# Designing an antibody Fv against a Streptomyces condensation domain-containing protein

Target sequence: MFGGLGALPRPGDFGEPDVRYLPLPLGDAVRIRENMAGERKWRFGARPVIRALTYGVRPPDTDGLLTMHVSWTEPVVDEPLEQIVDRIAATLSL

Starting antibody: VH: EVQLQQSGAELVKPGASVKLSCTASGFTSDLYIAHWVKQRPEQGLEWIGRIFAKSGSTKYDPKFQGKATITADTSSNSAYLQLSSLTSEDTAVYYCSRQYLSSDRDYWGQGTLVTVSA VL: DIQMTQSPSSLSASLGGKVTITCKASQDIYKALAWYQHKPGKGPRLLIHYASNLAPGIPSRFSGSGSGRDYSFSISNLEPEDIATYYCLQEFGLGTFGGGTKLEIK

The two are predicted to dock like this:
Amino acid sequence: MFGGLGALPRPGDFGEPDVRYLPLPLGDAVRIRENMAGERKWRFGARPVIRALTYGVRPPDTDGLLTMHVSWTEPVVDEPLEQIVDRIAATLSL
Amino acid sequence: EVQLQQSGAELVKPGASVKLSCTASGFTSDLYIAHWVKQRPEQGLEWIGRIFAKSGSTKYDPKFQGKATITADTSSNSAYLQLSSLTSEDTAVYYCSRQYLSSDRDYWGQGTLVTVSA
Amino acid sequence: DIQMTQSPSSLSASLGGKVTITCKASQDIYKALAWYQHKPGKGPRLLIHYASNLAPGIPSRFSGSGSGRDYSFSISNLEPEDIATYYCLQEFGLGTFGGGTKLEIK
Repeated sequence: MFGGLGALPRPGDFGEPDVRYLPLPLGDAVRIRENMAGERKWRFGARPVIRALTYGVRPPDTDGLLTMHVSWTEPVVDEPLEQIVDRIAATLSL
Repeated sequence: EVQLQQSGAELVKPGASVKLSCTASGFTSDLYIAHWVKQRPEQGLEWIGRIFAKSGSTKYDPKFQGKATITADTSSNSAYLQLSSLTSEDTAVYYCSRQYLSSDRDYWGQGTLVTVSA
Repeated sequence: DIQMTQSPSSLSASLGGKVTITCKASQDIYKALAWYQHKPGKGPRLLIHYASNLAPGIPSRFSGSGSGRDYSFSISNLEPEDIATYYCLQEFGLGTFGGGTKLEIK
């Protein structure tokens, strides 16, 4: 049960995070796809959009939460990077 | 476009077993969760259980423990529901669905009618 | 062991009107709630996931809201095609459907 990850504060008007609860081989998981405001790189520049994918996984014999967080800025890599992260999550084991 | 095709209607006797299939066509990923759902005549939807297809990891509603067995075969792009020790309470339409990790849409089959009759 | 209480069990409304359906969970489900439309002879159709996010291709006259244990679903500008049974489904734990709401349109 991942009853706090999806409720974390979000920056500005980047839309709602896409939160999905799903089973993974390692344990019950939450998958969060979201966009966030990044830190300014230039004094007068707009904040860059940070694109992120987070998995939180609760292995059955622990009180712990394993997290994997990947972020990027280039929208063209959204699909291939998400596929890679999804496949890594699906193969996690202890 | 992904489409789910379920196997045909079944007429079976009490005490027998039946195995229903659900096969996807179109471009698909092996990173999906397959679900099975039951609907008895004039009743609501009941969630039976699910499988993470790549690993074979399953979970079931306690009501269906021992009744239902869910499997998947990623090479044939299929998921299965086996129902054992059939009784009249198992007469229902059974739906399969899929949820791919990379997508916020799901896919549903057309349903399979199972009739348990002496 | 999450129970879902869906209300009402049936309702009747006029074309062009608005209806609201509610689901209450026995515990916090952290917005892990979907709304489905089901018509006889067809598979269920996902309308809303994560309490308020429209599924792809679903018109904006369908809406959802809520958090914690209490969730609502509404249809505005009712059309004849909206005649169906509607279900909530919690996905926080093992899946649990609400009892369903049969919608009739006069």

The site centres on target residues D18 to L24, a strand flanked by P17 and P25. Around it lie G3, G6, A7, D28, R31, Y55 and a helix carrying D86, R87 and A90. Numbering runs sequentially along each chain, without an antibody scheme. Nothing here is tested at the bench: all structures and binding effects are computed predictions.

## Heavy-chain S57->D, light-chain A32->G and F92->Y

Q: Heavy-chain S57 has no steady target contact. Light-chain A32 and F92 rest against target Y21, and F92 also meets target M1. Is binding gained or reduced?

A: Gained, by a large predicted margin. Light-chain Y92 keeps the Y21 contact and hydrogen-bonds to the target F2 backbone, while G32 only grazes Y21. Light-chain H49 gains a hydrogen bond to target D18, and heavy-chain D57 stays unengaged. The new bonds may help, but no mutation can be credited alone. This mutant becomes the current lead.

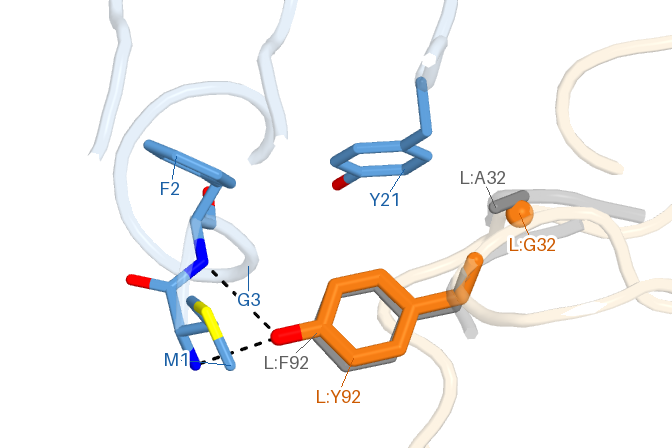
Light-chain F92->Y and A32->G, with old side chains gray, new ones orange, and target M1, F2, G3 and Y21 blue. Dashes in these pictures mark polar contacts in a single prediction; only those that persist from model to model count as bonds in the text.

## Light-chain Y50->N and Y92->F

Q: Y50 touches target V19 and hydrogen-bonds to the target G6 backbone; Y92 does likewise with Y21 and F2. Does this mutant improve on the current lead?

A: No, it is predicted to be a large step backward. Both positions keep their packing but lose their hydrogen bonds. Heavy-chain Y100 and L101 also lose backbone bonds to target R20, though heavy-chain D104 gains one. The net loss of bonds plausibly explains the drop.

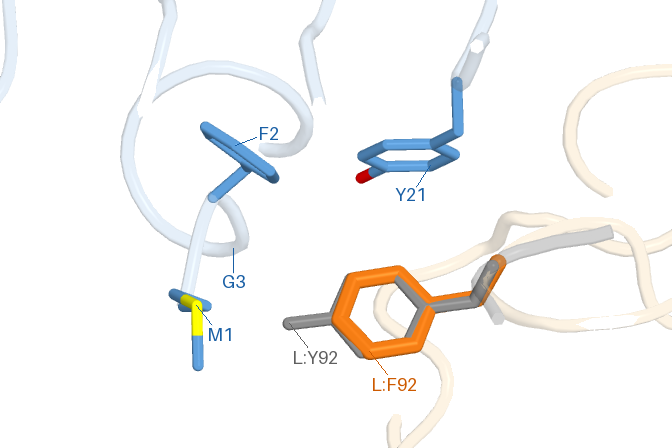
Light-chain Y92->F beside target M1, F2, G3 and Y21.

## Heavy-chain S55->A and light-chain Y92->M

Q: S55 lies against target P25, while Y92 contacts target Y21 and F2. Does this mutant lose affinity?

A: No, it gains predicted affinity. A55 and M92 still meet target P25 and Y21, and light-chain Y30 and Y50 add packing with target M1 and Y21, respectively. Hydrogen bonds to target F2, P17 and D18 disappear, so better nonpolar packing may outweigh them. Both mutations enter the current lead.

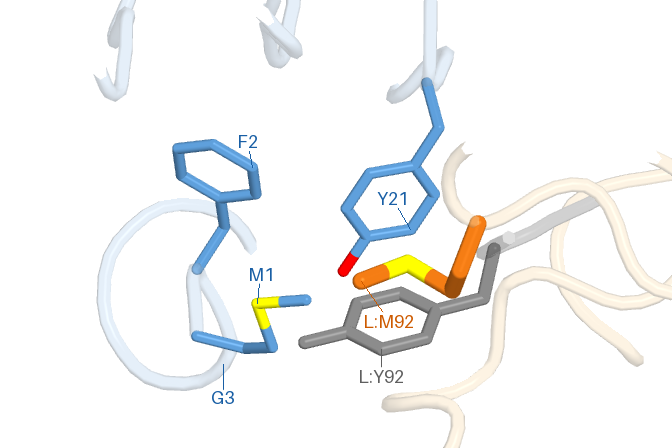
Light-chain Y92->M beside target M1, F2, G3 and Y21.

## Heavy-chain Q99->H and light-chain M92->Y

Q: Q99, in CDR-H3, brushes target L22, and M92 leans on target Y21. Is binding gained or reduced?

A: Reduced, in the prediction. Y92 retains the Y21 contact, and H99 settles against target R20. Heavy-chain Y100 and L101 lose their backbone bonds to R20, and L101 leaves target L24. Histidine appears to rearrange the loop at a cost that new contacts elsewhere do not repay.

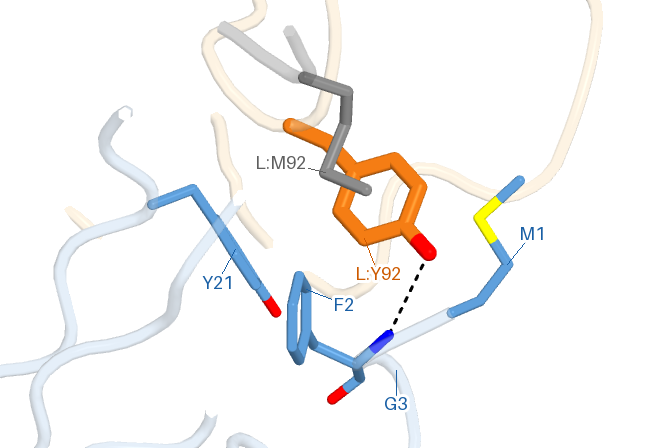
Light-chain M92->Y beside target M1, F2, G3 and Y21.

## Heavy-chain Q99->H and R105->D

Q: Q99 grazes target L22, while R105, in the same loop, has no lasting target contact. Is this mutant an improvement?

A: No, predicted binding falls sharply. No reliable pose emerges, so contacts cannot explain the result, although H99 may again disturb the loop.

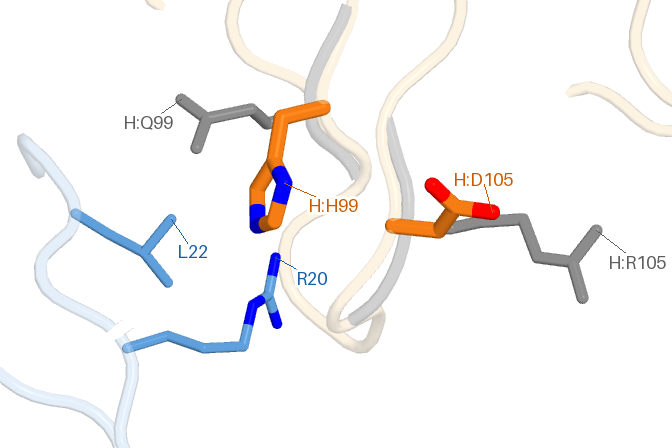
Heavy-chain Q99->H and R105->D laid onto the earlier design's pose, with target R20 and L22.

## Heavy-chain K54->G and Q99->H, light-chain M92->Y

Q: K54 sits near the similarly charged target R87, Q99 skims target L22, and M92 contacts target Y21. Does this mutant lose affinity?

A: Yes, predicted affinity is lost. G54 removes the like-charge pairing, Y92 hydrogen-bonds to the target M1 backbone, and heavy-chain K59 forms a salt bridge with target D28. Yet H99 again meets target R20, and heavy-chain Y100 and L101 lose the same contacts, which probably outweighs those gains.

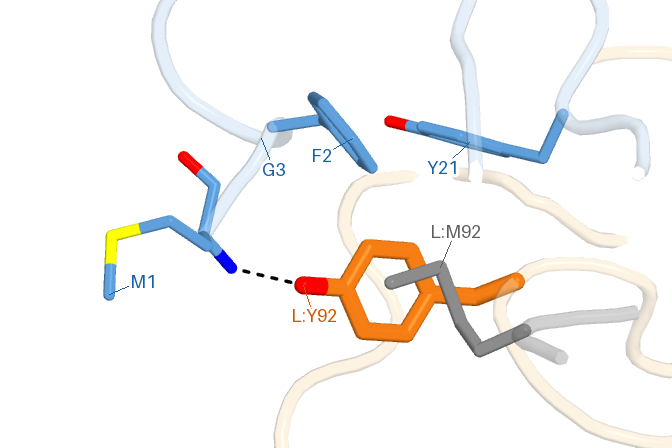
Light-chain M92->Y with target M1, F2, G3 and Y21.

## Heavy-chain K54->G and Q99->H

Q: K54, near target R87, and Q99, beside target L22, now change while light-chain M92 stays. Is binding gained or reduced?

A: Greatly reduced, as modelled. G54 has no steady contact, H99 rests on target R20, and the same CDR-H3 contacts vanish. The previous mutant differs only by light-chain Y92, so tyrosine seems to soften the loss in this background. H99 remains the common suspect, though it is not tested alone.

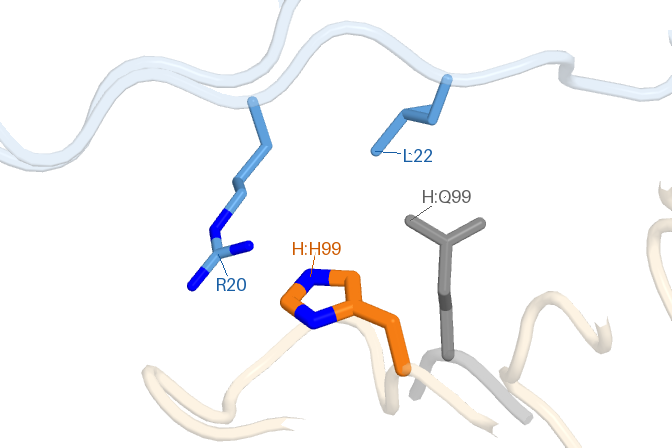
Heavy-chain Q99->H beside target R20 and L22.

## Heavy-chain R105->D and light-chain G95->W

Q: Neither R105 in CDR-H3 nor G95 in CDR-L3 steadily touches the target. Does this mutant improve on the current lead?

A: Yes, it is a predicted improvement. Neither new residue makes a steady target contact, so the contacts offer no explanation. Aspartate might suit the arginine-rich site at a distance, or tryptophan might brace the loops. Both mutations join the current lead.

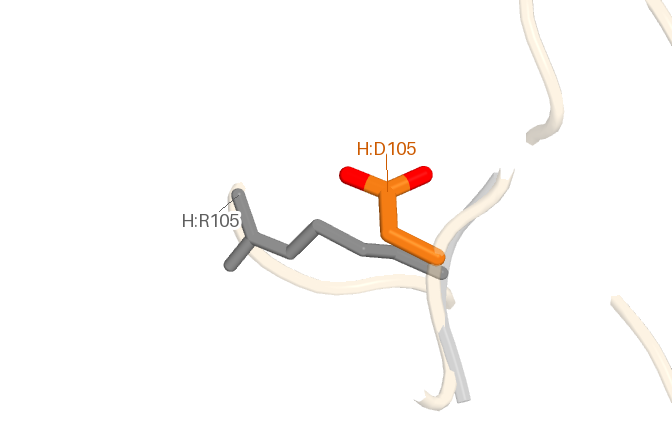
Heavy-chain R105->D, with no target residue close enough to draw.

## Heavy-chain F52->L and Y100->R

Q: F52 covers target L24, P25 and A90, and the Y100 backbone bonds to target R20. Does this mutant lose affinity?

A: Yes, computed affinity drops. R100 keeps the backbone bond, while L52 trades target A90 for P23. Heavy-chain L101 shifts from target L24 to L22 and loses its bond to target R31. Leucine may span the patch less well, or arginine may unsettle CDR-H3.

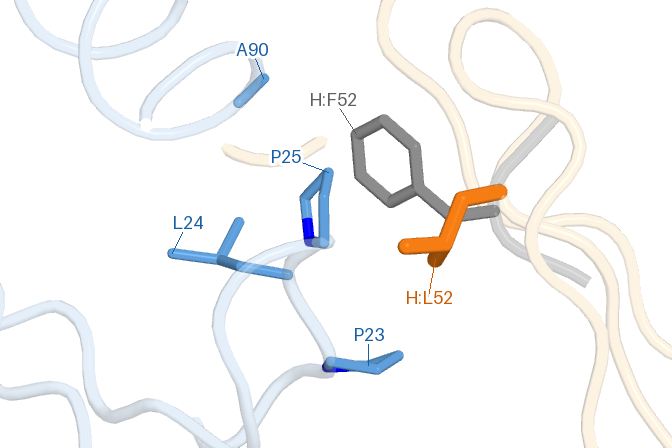
Heavy-chain F52->L beside target P23, L24, P25 and A90.

## Heavy-chain L31->G and R50->Q, light-chain G32->T

Q: L31 lies along target D86 and R87, R50 meets target P23, and G32 just reaches target Y21. Is binding gained or reduced?

A: Heavily reduced, according to the prediction, with no dependable pose. Shortening the heavy-chain residues could remove packing, while the branched threonine could crowd target Y21.

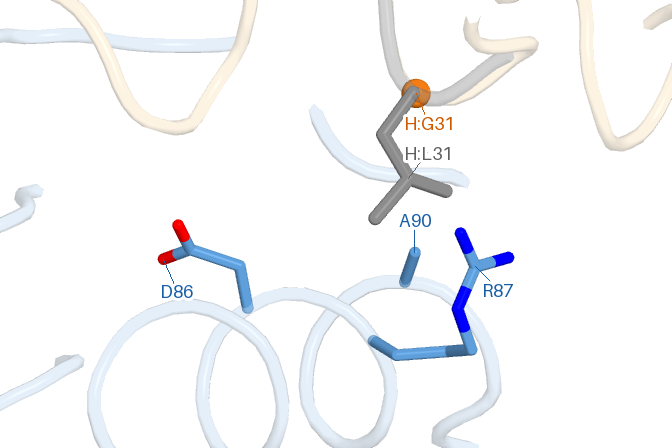
Heavy-chain L31->G laid onto the earlier design's pose, with target D86, R87 and A90.

## Heavy-chain S103->T and light-chain G32->Y

Q: The S103 backbone bonds to target R20, and G32 lightly touches target Y21. Is this mutant an improvement?

A: No, it is a major predicted setback, and its placement is uncertain. Tyrosine may not fit where glycine sits, consistent with the threonine result at that position, but both come with other mutations.

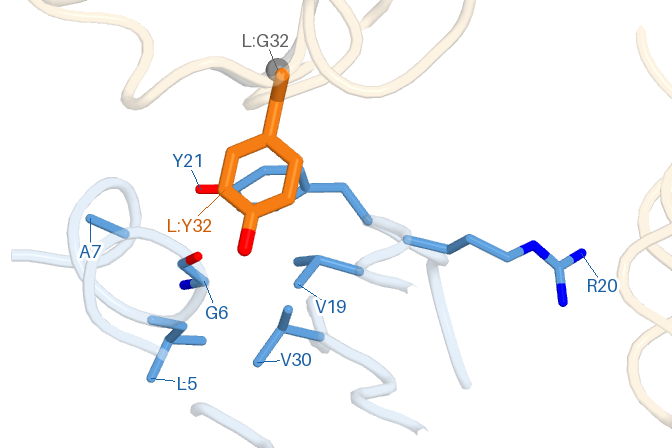
Light-chain G32->Y laid onto the earlier design's pose, near target G6, V19, R20 and Y21.

## Heavy-chain I33->P and F52->Y

Q: I33 contacts target P23, and F52 spans target L24, P25 and A90. Does this mutant lose affinity?

A: Yes, a large loss is predicted, without a trustworthy pose. Proline could distort the CDR-H1 backbone, and tyrosine could push a hydroxyl into a nonpolar patch.

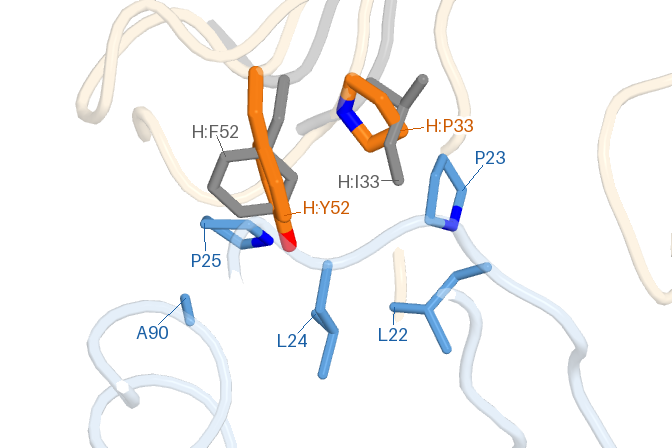
Heavy-chain F52->Y and I33->P with target L22, P23, L24, P25 and A90.

## Heavy-chain F52->M and light-chain M92->S

Q: F52 sits on target L24, P25 and A90, and M92 on target Y21. Is binding gained or reduced?

A: Reduced, by a wide computed margin. M52 exchanges target A90 for P23, as leucine does, and S92 still touches Y21. Heavy-chain Q99 and L101 lose their packing with target L22 and L24. The phenyl ring may be needed to bridge strand and helix, and serine offers less nonpolar surface.

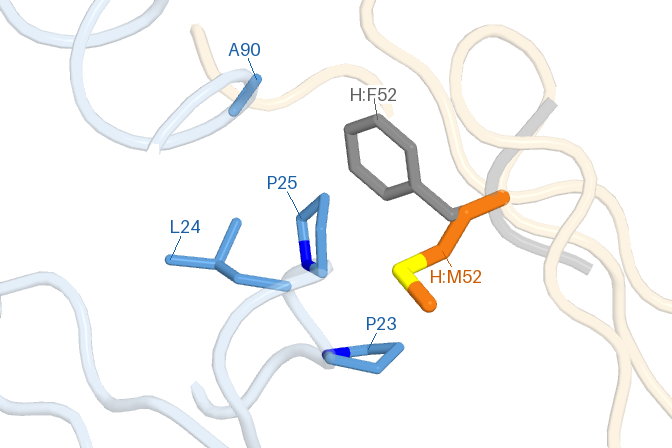
Heavy-chain F52->M beside target P23, L24, P25 and A90.

## Heavy-chain L101->I and S102->F, light-chain Y50->L

Q: L101 bonds through its backbone to target R20 and R31 and touches L24 and D86. S102 skims target R20, R31 and D86, while Y50 engages target G6, V19 and Y21. Does this mutant improve on the current lead?

A: No, predicted binding is far weaker, and the pose is unresolved. Isoleucine's branching and phenylalanine's bulk may disrupt CDR-H3, while leucine lacks the hydroxyl of Y50.

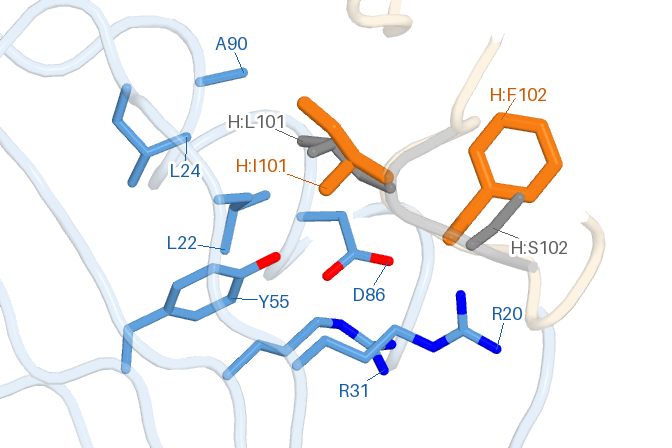
Heavy-chain L101->I and S102->F near target R20, L24, R31 and D86.

## Heavy-chain A55->F, L101->D and S103->E

Q: A55 touches target P25, L101 rests on target L24 and D86, and the L101 and S103 backbones hold target R20. Does this mutant lose affinity?

A: Yes, predicted affinity falls steeply, and no credible pose results. Aspartate would put charge beside nonpolar L24 and acidic D86 of the target, a plausible penalty, though either larger residue could also interfere.

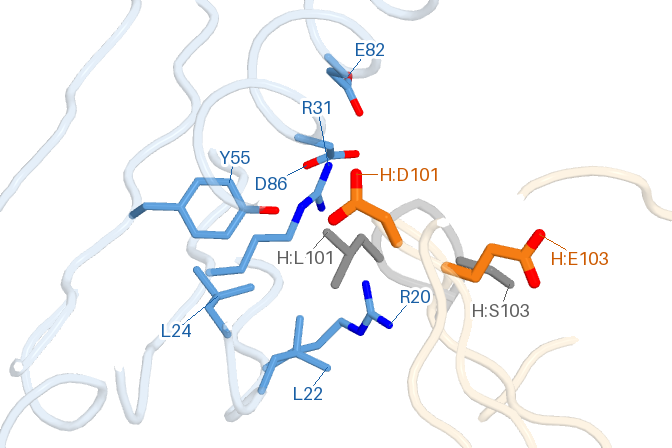
Heavy-chain L101->D and S103->E laid onto the earlier design's pose, near target R20, L24, R31 and D86.

## Heavy-chain D30->G and light-chain Y30->F

Q: D30 forms a salt bridge with target R87. Y30 contacts target G3 and bonds through its backbone to target Y21. Is binding gained or reduced?

A: Strongly reduced, as computed. The salt bridge goes, and F30 keeps its backbone bond but leaves G3. The pose shifts, separating heavy-chain L31 from target D86 and R87, and heavy-chain F52 from target A90. This suggests that D30 anchors the antibody to the helix.

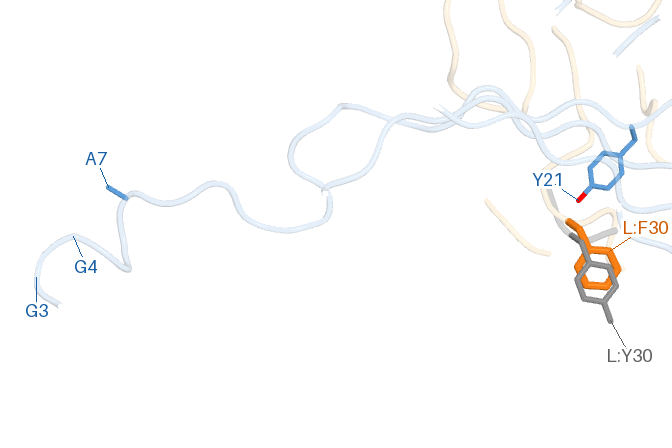
Light-chain Y30->F beside target G3, G4, A7 and Y21.

## Heavy-chain S102->E and light-chain H49->N

Q: S102 brushes target R20, R31 and D86, and the framework residue H49 grazes target D18, V19 and R20. Is this mutant an improvement?

A: No, it is predicted to be a large step backward. E102 makes only glancing contact with target R20 and D86, and N49 has no steady contact. Glutamate may be repelled by D86 without earning a salt bridge in return.

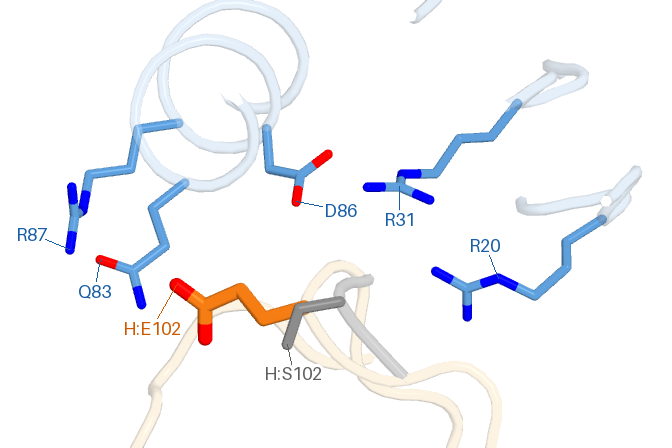
Heavy-chain S102->E beside target R20, R31, Q83, D86 and R87.

## What this target wants from a binder

The best design carries heavy-chain S55->A, S57->D and R105->D with light-chain A32->G, F92->M and G95->W. It is predicted to bind far better than the start, with a confidently modelled interface.

Final sequence: VH: EVQLQQSGAELVKPGASVKLSCTASGFTSDLYIAHWVKQRPEQGLEWIGRIFAKAGDTKYDPKFQGKATITADTSSNSAYLQLSSLTSEDTAVYYCSRQYLSSDDDYWGQGTLVTVSA VL: DIQMTQSPSSLSASLGGKVTITCKASQDIYKGLAWYQHKPGKGPRLLIHYASNLAPGIPSRFSGSGSGRDYSFSISNLEPEDIATYYCLQEMGLWTFGGGTKLEIK

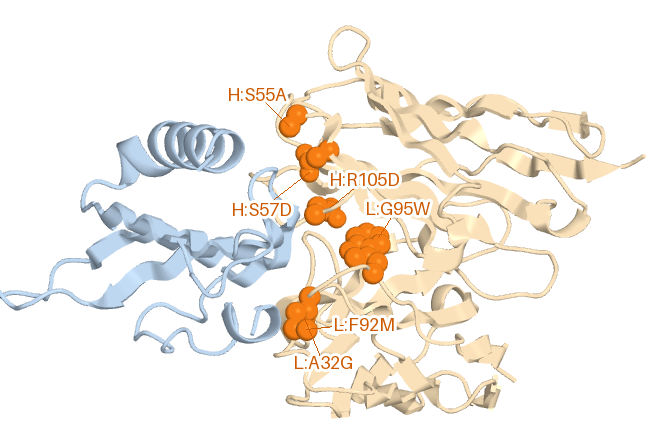
The final complex, with the target pale blue, the antibody pale orange, and side chains that differ from the start as orange spheres.

The predictions favor a heavy-chain loop whose backbone at Y100, L101 and S103 holds target R20, with L101 also engaging target L24, R31 and D86. They favor keeping glutamine at heavy-chain 99, leucine at 101 and small serines at 102 and 103. Toward the helix, they prefer acidic heavy-chain D30 opposite target R87, nonpolar L31 beside it, and the F52 ring across target L24, P25 and A90, with a small residue at 55.

On the light-chain side, they favor surrounding target Y21 with tyrosines at 30 and 50, glycine at 32, and a sizeable residue such as methionine or tyrosine at 92.

They disfavor histidine at heavy-chain 99, acidic or bulkier replacements at 101 to 103, substitutes for F52, and bulk at light-chain 32. Because every mutant combines mutations, these preferences for single positions remain inferences.